The target is the baseplate protein J-like domain-containing protein from Hyphomicrobiales.

Target sequence: MTEDDVSAAVETYLIAINDERRFIDPLYQPLVGIARAYQSAPRPEGPYALVTPLGLVDNGEADHVTYGEAVILSRSREATDPELQEQPVVTERRIRSVLAKVRIDVFAAKAVDYAQVLRSAFLSCRASTDLGGILPRTVGTIEYQPQLIGQEWEGRASFEVELAGLTGEANAIDVIESGGVGIEAVGSSQRTAPFTYQKD

Starting binder sequence: SYQQRYEIKEAIYELGQILLAERKSEEEKEDIRSFSLRLVSLFNRGKKDEMFRLIDEQMKKYKSKEAQEAFNEVKRLIRELN

All structures here were modelled, and calculation rather than experiment decided whether each mutation strengthened binding, weakened it or left it alone.

The first variant, Y2F/Y13E/V40A, was predicted to bind worse than the starting design, which remained the template. Binder Y13, on helix 1, had rested against target R22 and F23, and V40, on helix 2, also touched F23. Y2 had no stable contact. The variant could not be placed reliably on the target, so its own contacts were unknown. Trading a ring for a carboxylate and shrinking valine to alanine plausibly stripped nonpolar cover from F23, though the three mutations could not be separated.

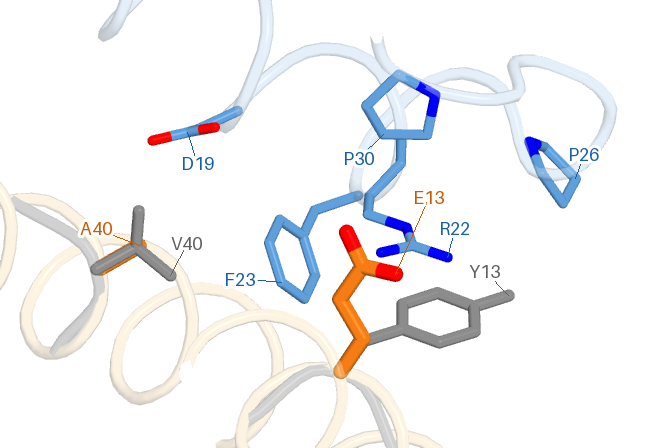
Y13E and V40A laid onto the earlier pose near target D19, R22 and F23, with old side chains in gray, new ones in orange and target residues in blue. The close-ups each come from a single predicted structure, whose polar contacts are dashed; only those that persist from model to model count as bonds in the text.

Y13L alone was disfavored by the calculation, and no dependable binding mode emerged. Leucine kept the position hydrophobic but gave up tyrosine's flat ring and hydroxyl. An aromatic face can lie against both an arginine and a phenylalanine, so the inference was that target R22 and F23 needed more than a merely greasy neighbor.

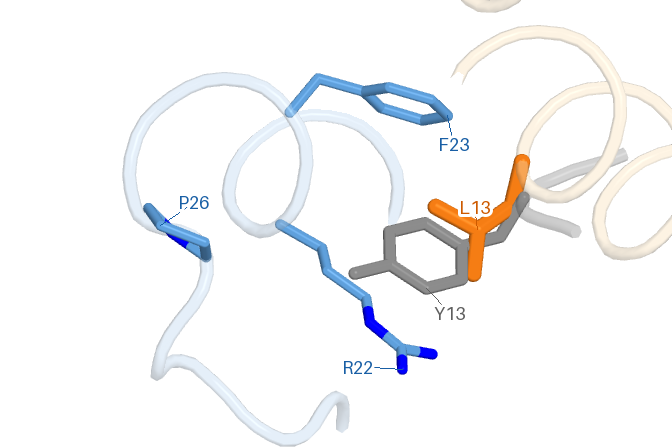
Y13L beside target R22, F23 and P26.

E10Q/E66K/L81S gave a predicted gain and became the template. On helix 1, the salt bridge from binder E10 to target R22 became a hydrogen bond from Q10, and the unmutated Y2 now touched target P44. Positions 66, on helix 4, and 81, in a loop, had no lasting contact before or after. A neutral amide can still accept a hydrogen bond from arginine, and might sit more comfortably near the target's acidic D19 and E20. However, all three mutations arrived together, so E10Q could not be given the credit.

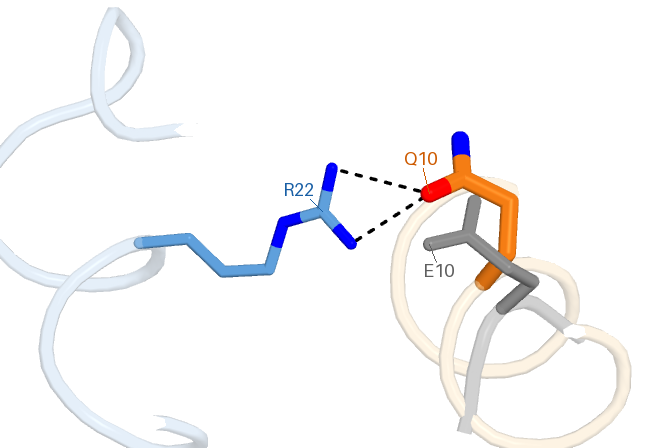
E10Q next to target R22.

Y2R/R23M/L37R underperformed badly in silico, leaving no trustworthy pose. In the template, binder Y2, at the start of helix 1, lay against target A35 and P44, while L37, on helix 2, lay against E20 and F23. The binder's loop residue R23 had no regular partner. Two largely nonpolar contacts were thus handed to long, charged side chains, and either swap could have been costly.

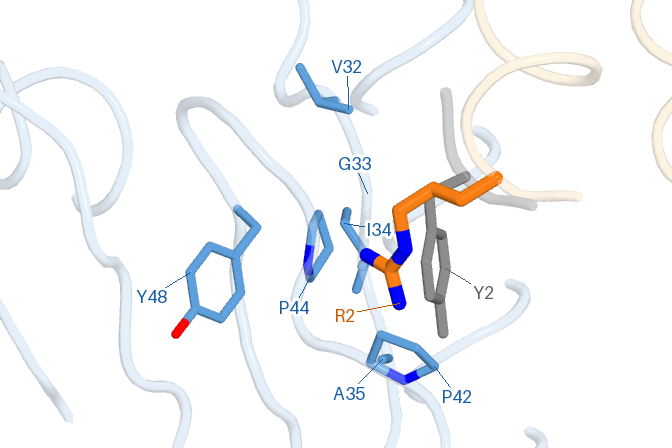
Y2R laid onto the earlier pose, with target residues including G33, A35 and P44.

With Y2R/Y13F/R33P, the calculation showed a large loss and an unresolved binding mode. Arginine again replaced the ring beside target A35 and P44, and binder position 13 lost its hydroxyl next to R22 and F23. Binder R33 had not engaged the target, but proline within helix 2 removes a backbone hydrogen bond donor and could have distorted the helix. Given that company, the result said little about phenylalanine at 13.

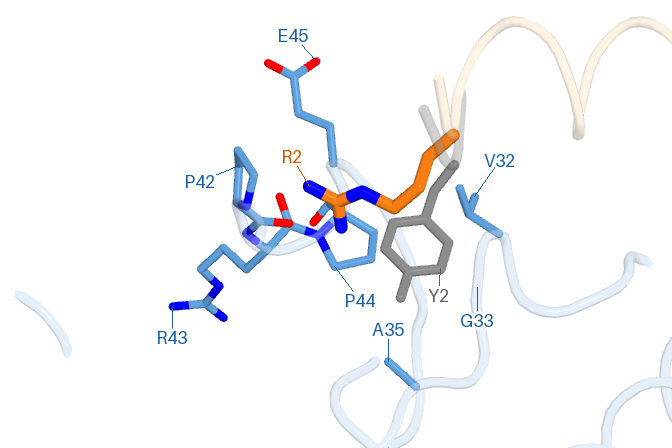
Y2R laid onto the earlier pose near target V32, A35, P44 and E45.

Q3E/Y6E/Q10E was predicted to bind worse. Along binder helix 1, Q3 had only grazed target V32 and E45, Y6 had covered P30 and V32, and Q10 had hydrogen bonded to R22. The variant's placement was too uncertain to read contacts from. Likely liabilities were a negative charge near target E45 and the loss of a ring over a hydrophobic loop. Q10E restored the original residue, but its share of the loss was not isolated.

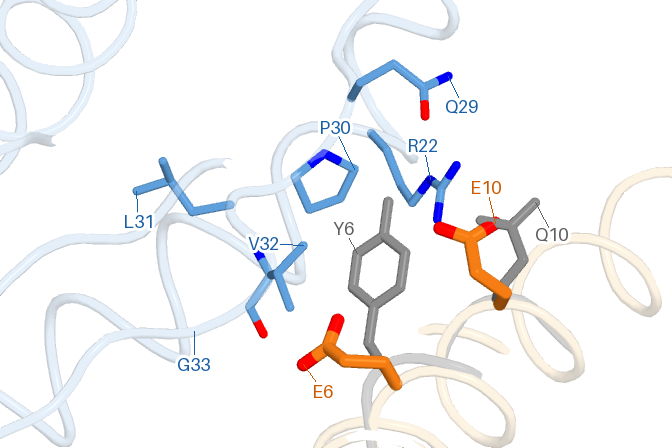
Y6E and Q10E laid onto the earlier pose near target R22, P30, L31 and V32.

The calculation strongly disfavored Y2W/Q10L/N44T and produced no convincing complex. Tryptophan may have been too bulky for the spot by target A35 and P44. Leucine could not reproduce the hydrogen bond from binder Q10 to target R22, and threonine may have been too short to replace the one from binder N44, on helix 2, to target D19. Any of these could have accounted for the result.

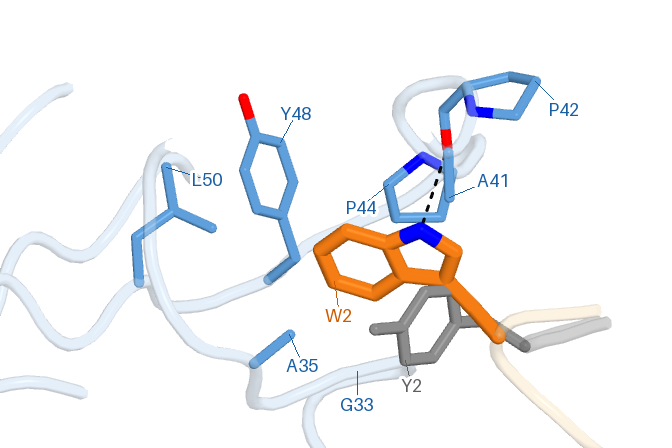
Y2W among target residues including G33, A35, P44 and Y48.

Y2S on its own produced a large predicted loss, and the binder no longer settled into a credible pose. Serine is small and polar, with little surface to offer target A35 and P44 where tyrosine had been. This single mutation suggested that the tip of helix 1 needed substantial nonpolar bulk.

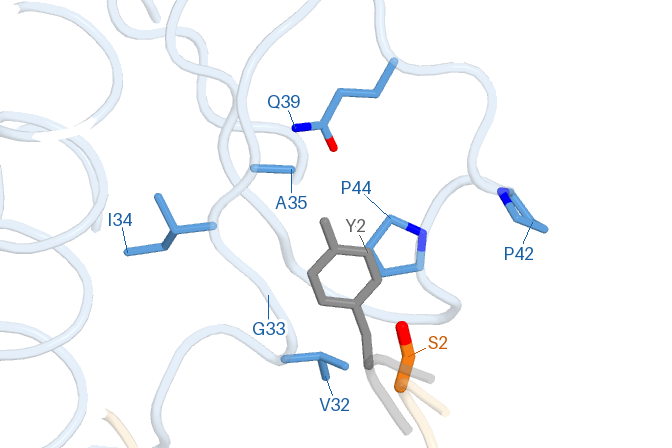
Y2S laid onto the earlier pose near target G33, A35 and P44.

Y13Q was predicted to bind much worse, with no well-defined docking. Glutamine can form hydrogen bonds, but it lacks the broad face that binder Y13 presented to target R22 and F23. Since leucine had also fallen short, neither polarity nor hydrophobicity alone appeared to substitute for tyrosine.

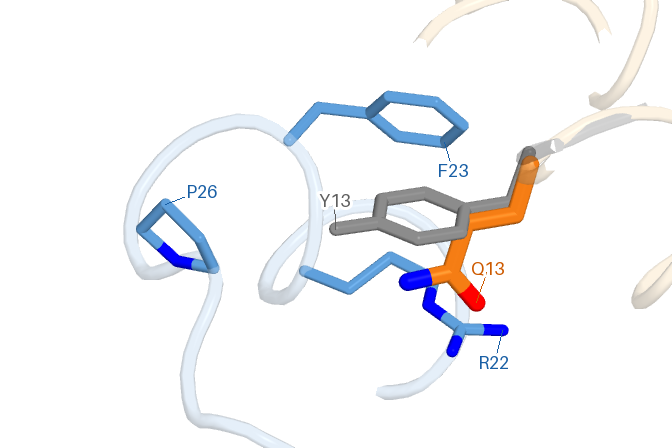
Y13Q laid onto the earlier pose beside target R22, F23 and P26.

For K9R/Y13N/S36A, the outcome was a steep predicted loss. Binder K9, on helix 1, had lain against target D19 and formed a salt bridge with it, while S36, on helix 2, touched F23. No reliable model showed whether arginine and alanine preserved those interactions. Removing the Y13 ring was the natural suspect, given the single mutations there, but K9R and S36A could be neither blamed nor cleared.

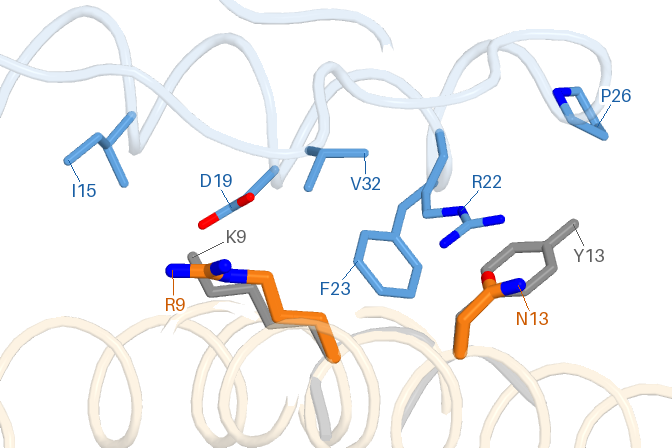
Y13N and K9R laid onto the earlier pose near target I15, D19, R22 and F23.

Y2L outperformed the template in silico and replaced it. Where tyrosine had touched target A35 and P44, leucine touched G33 and P44, and binder Y6 extended its contacts to target L31. An aromatic ring was evidently dispensable at position 2. Leucine probably supplied the bulk that serine lacked, in a shape that nestled against glycine and let helix 1 sit better on the neighboring loop.

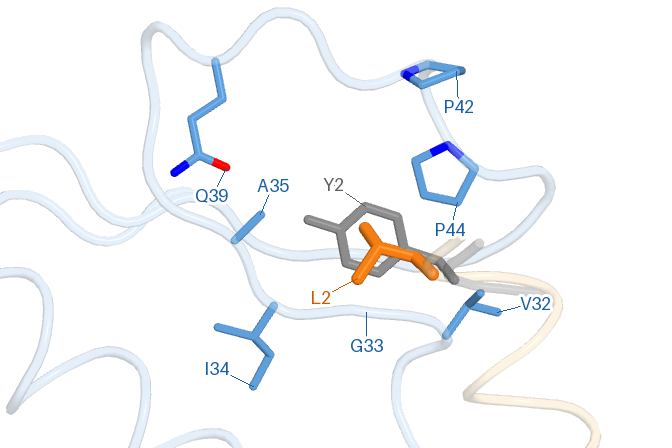
Y2L near target V32, G33, A35 and P44.

Y6E/L37R/F43L was heavily disfavored by the calculation, and its pose was indeterminate. Binder Y6 had been covering target P30, L31 and V32, a nonpolar stretch poorly suited to glutamate. Arginine at 37 might in principle have paired with target E20, but it displaced a leucine that also touched F23. Binder F43, on helix 2, had no persistent target contact, so any effect of F43L may have been on the fold. Y6E and L37R had each now appeared in two losing variants, though never alone.

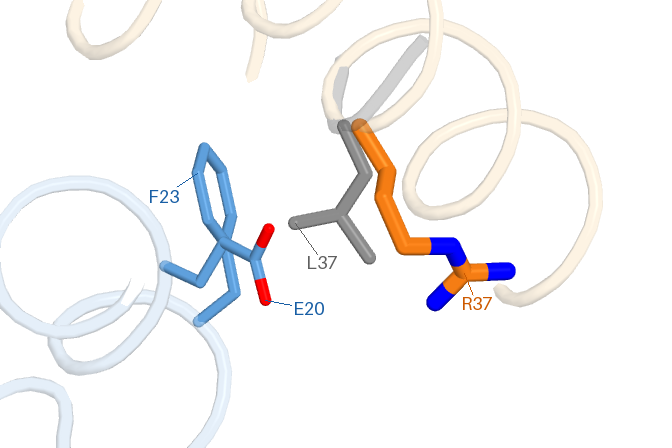
L37R laid onto the earlier pose beside target E20 and F23.

Q3N brought a large predicted gain and was carried forward as the template. Binder Q3 had only brushed target V32, P44 and E45, whereas N3 sat against P44 and hydrogen bonded to the backbone of E45. Asparagine has the same amide as glutamine on a chain one methylene shorter. That apparently put the group at a better distance from the target loop, with less flexibility to give up on binding.

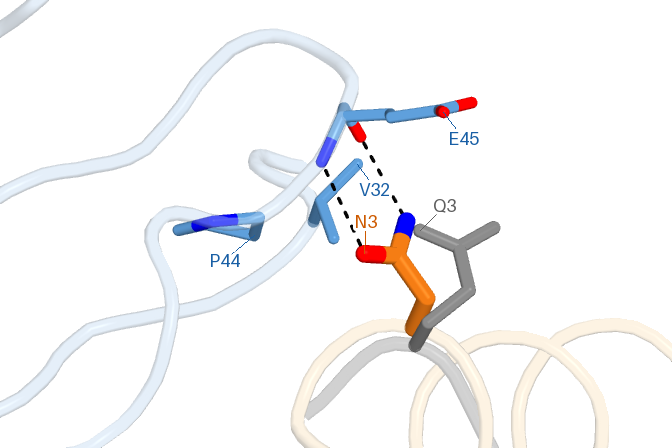
Q3N beside target V32, P44 and E45.

M59R left predicted binding essentially unchanged, and the template kept its methionine. Neither side chain at this position on binder helix 3 engaged the target consistently, which fitted the neutral result.

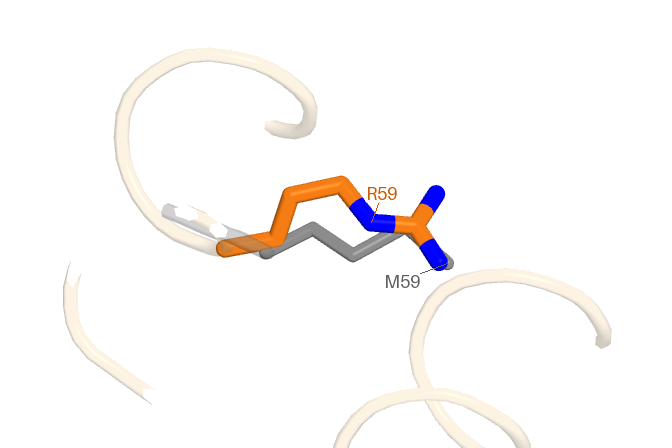
M59R, with no target residue close enough to be drawn.

L2V underperformed by a wide margin in silico. Binder L2 had reached target G33 and P44, but V2 held no stable contact, and a new contact between binder V40 and target F23 did not compensate. Valine is shorter and branches close to the backbone, which also makes it less comfortable in a helix. As with serine, insufficient reach seemed the likely problem, even though this side chain was hydrophobic.

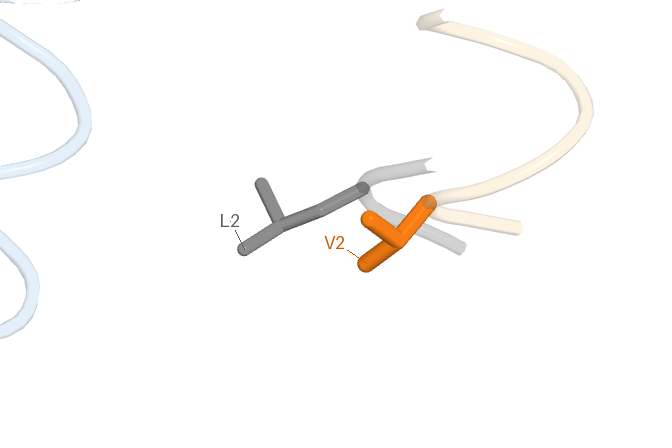
L2V, with the old binder laid onto the new pose and no target residue close enough to be drawn.

L20M/V40M/I78V came out as a predicted loss and was not kept. The binder adopted a different pose, in which M20, on helix 1, touched target L27, where L20 had had no partner. Position 40 went from valine against target D19 to methionine against F23, and position 78, on helix 4, stayed out of contact. The longer methionines may have drawn the binder into a poorer arrangement, but the contacts did not establish which mutation was responsible.

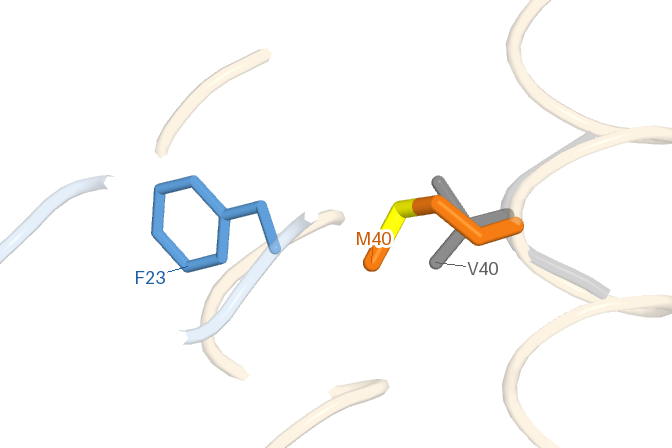
V40M near target F23, with the old binder laid onto the new pose.

The best design overall was therefore the template that carried Y2L/Q3N/E10Q/E66K/L81S. It was predicted to bind much better than the starting design, and its interface was modelled with confidence.

Final binder sequence: SLNQRYEIKQAIYELGQILLAERKSEEEKEDIRSFSLRLVSLFNRGKKDEMFRLIDEQMKKYKSKKAQEAFNEVKRLIRESN

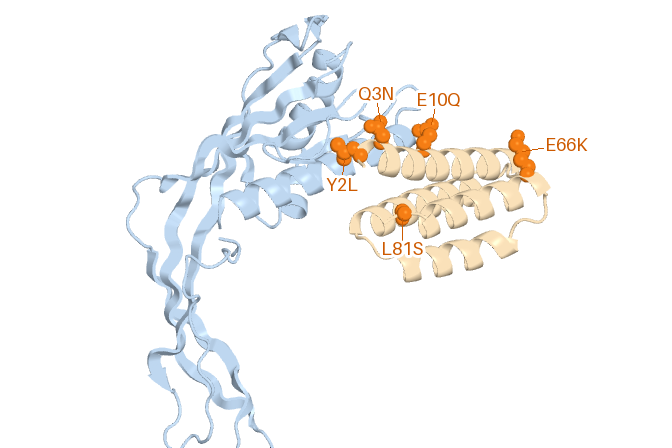
The whole final complex, with the target in pale blue, the binder in pale orange and side chains that differ from the start as orange spheres.

For this target, the predictions favored a binder whose first helix spanned from the loop at P44 and E45 to the helix bearing D19, R22 and F23. The clearest preferences came from single mutations. Binder position 2 needed a nonpolar side chain long enough to reach target P44, with leucine ahead of tyrosine, and serine and valine strongly disfavored. Position 3 did best with asparagine's short amide at the backbone of target E45. Position 13 favored tyrosine against target R22 and F23, over both leucine and glutamine.

The remaining contacts were changed only in combination, so the case for each was less certain. The favored design had an aromatic Y6 over target P30, L31 and V32, and a hydrogen-bonding Q10 at R22. It met target D19 with a positive K9, a polar N44 and a compact V40, and flanked F23 with a small S36 and a nonpolar L37. The predictions argued for avoiding shorter side chains at position 2, loss of the ring at 13 and, more tentatively, charged residues on the nonpolar contacts at 2, 6 and 37.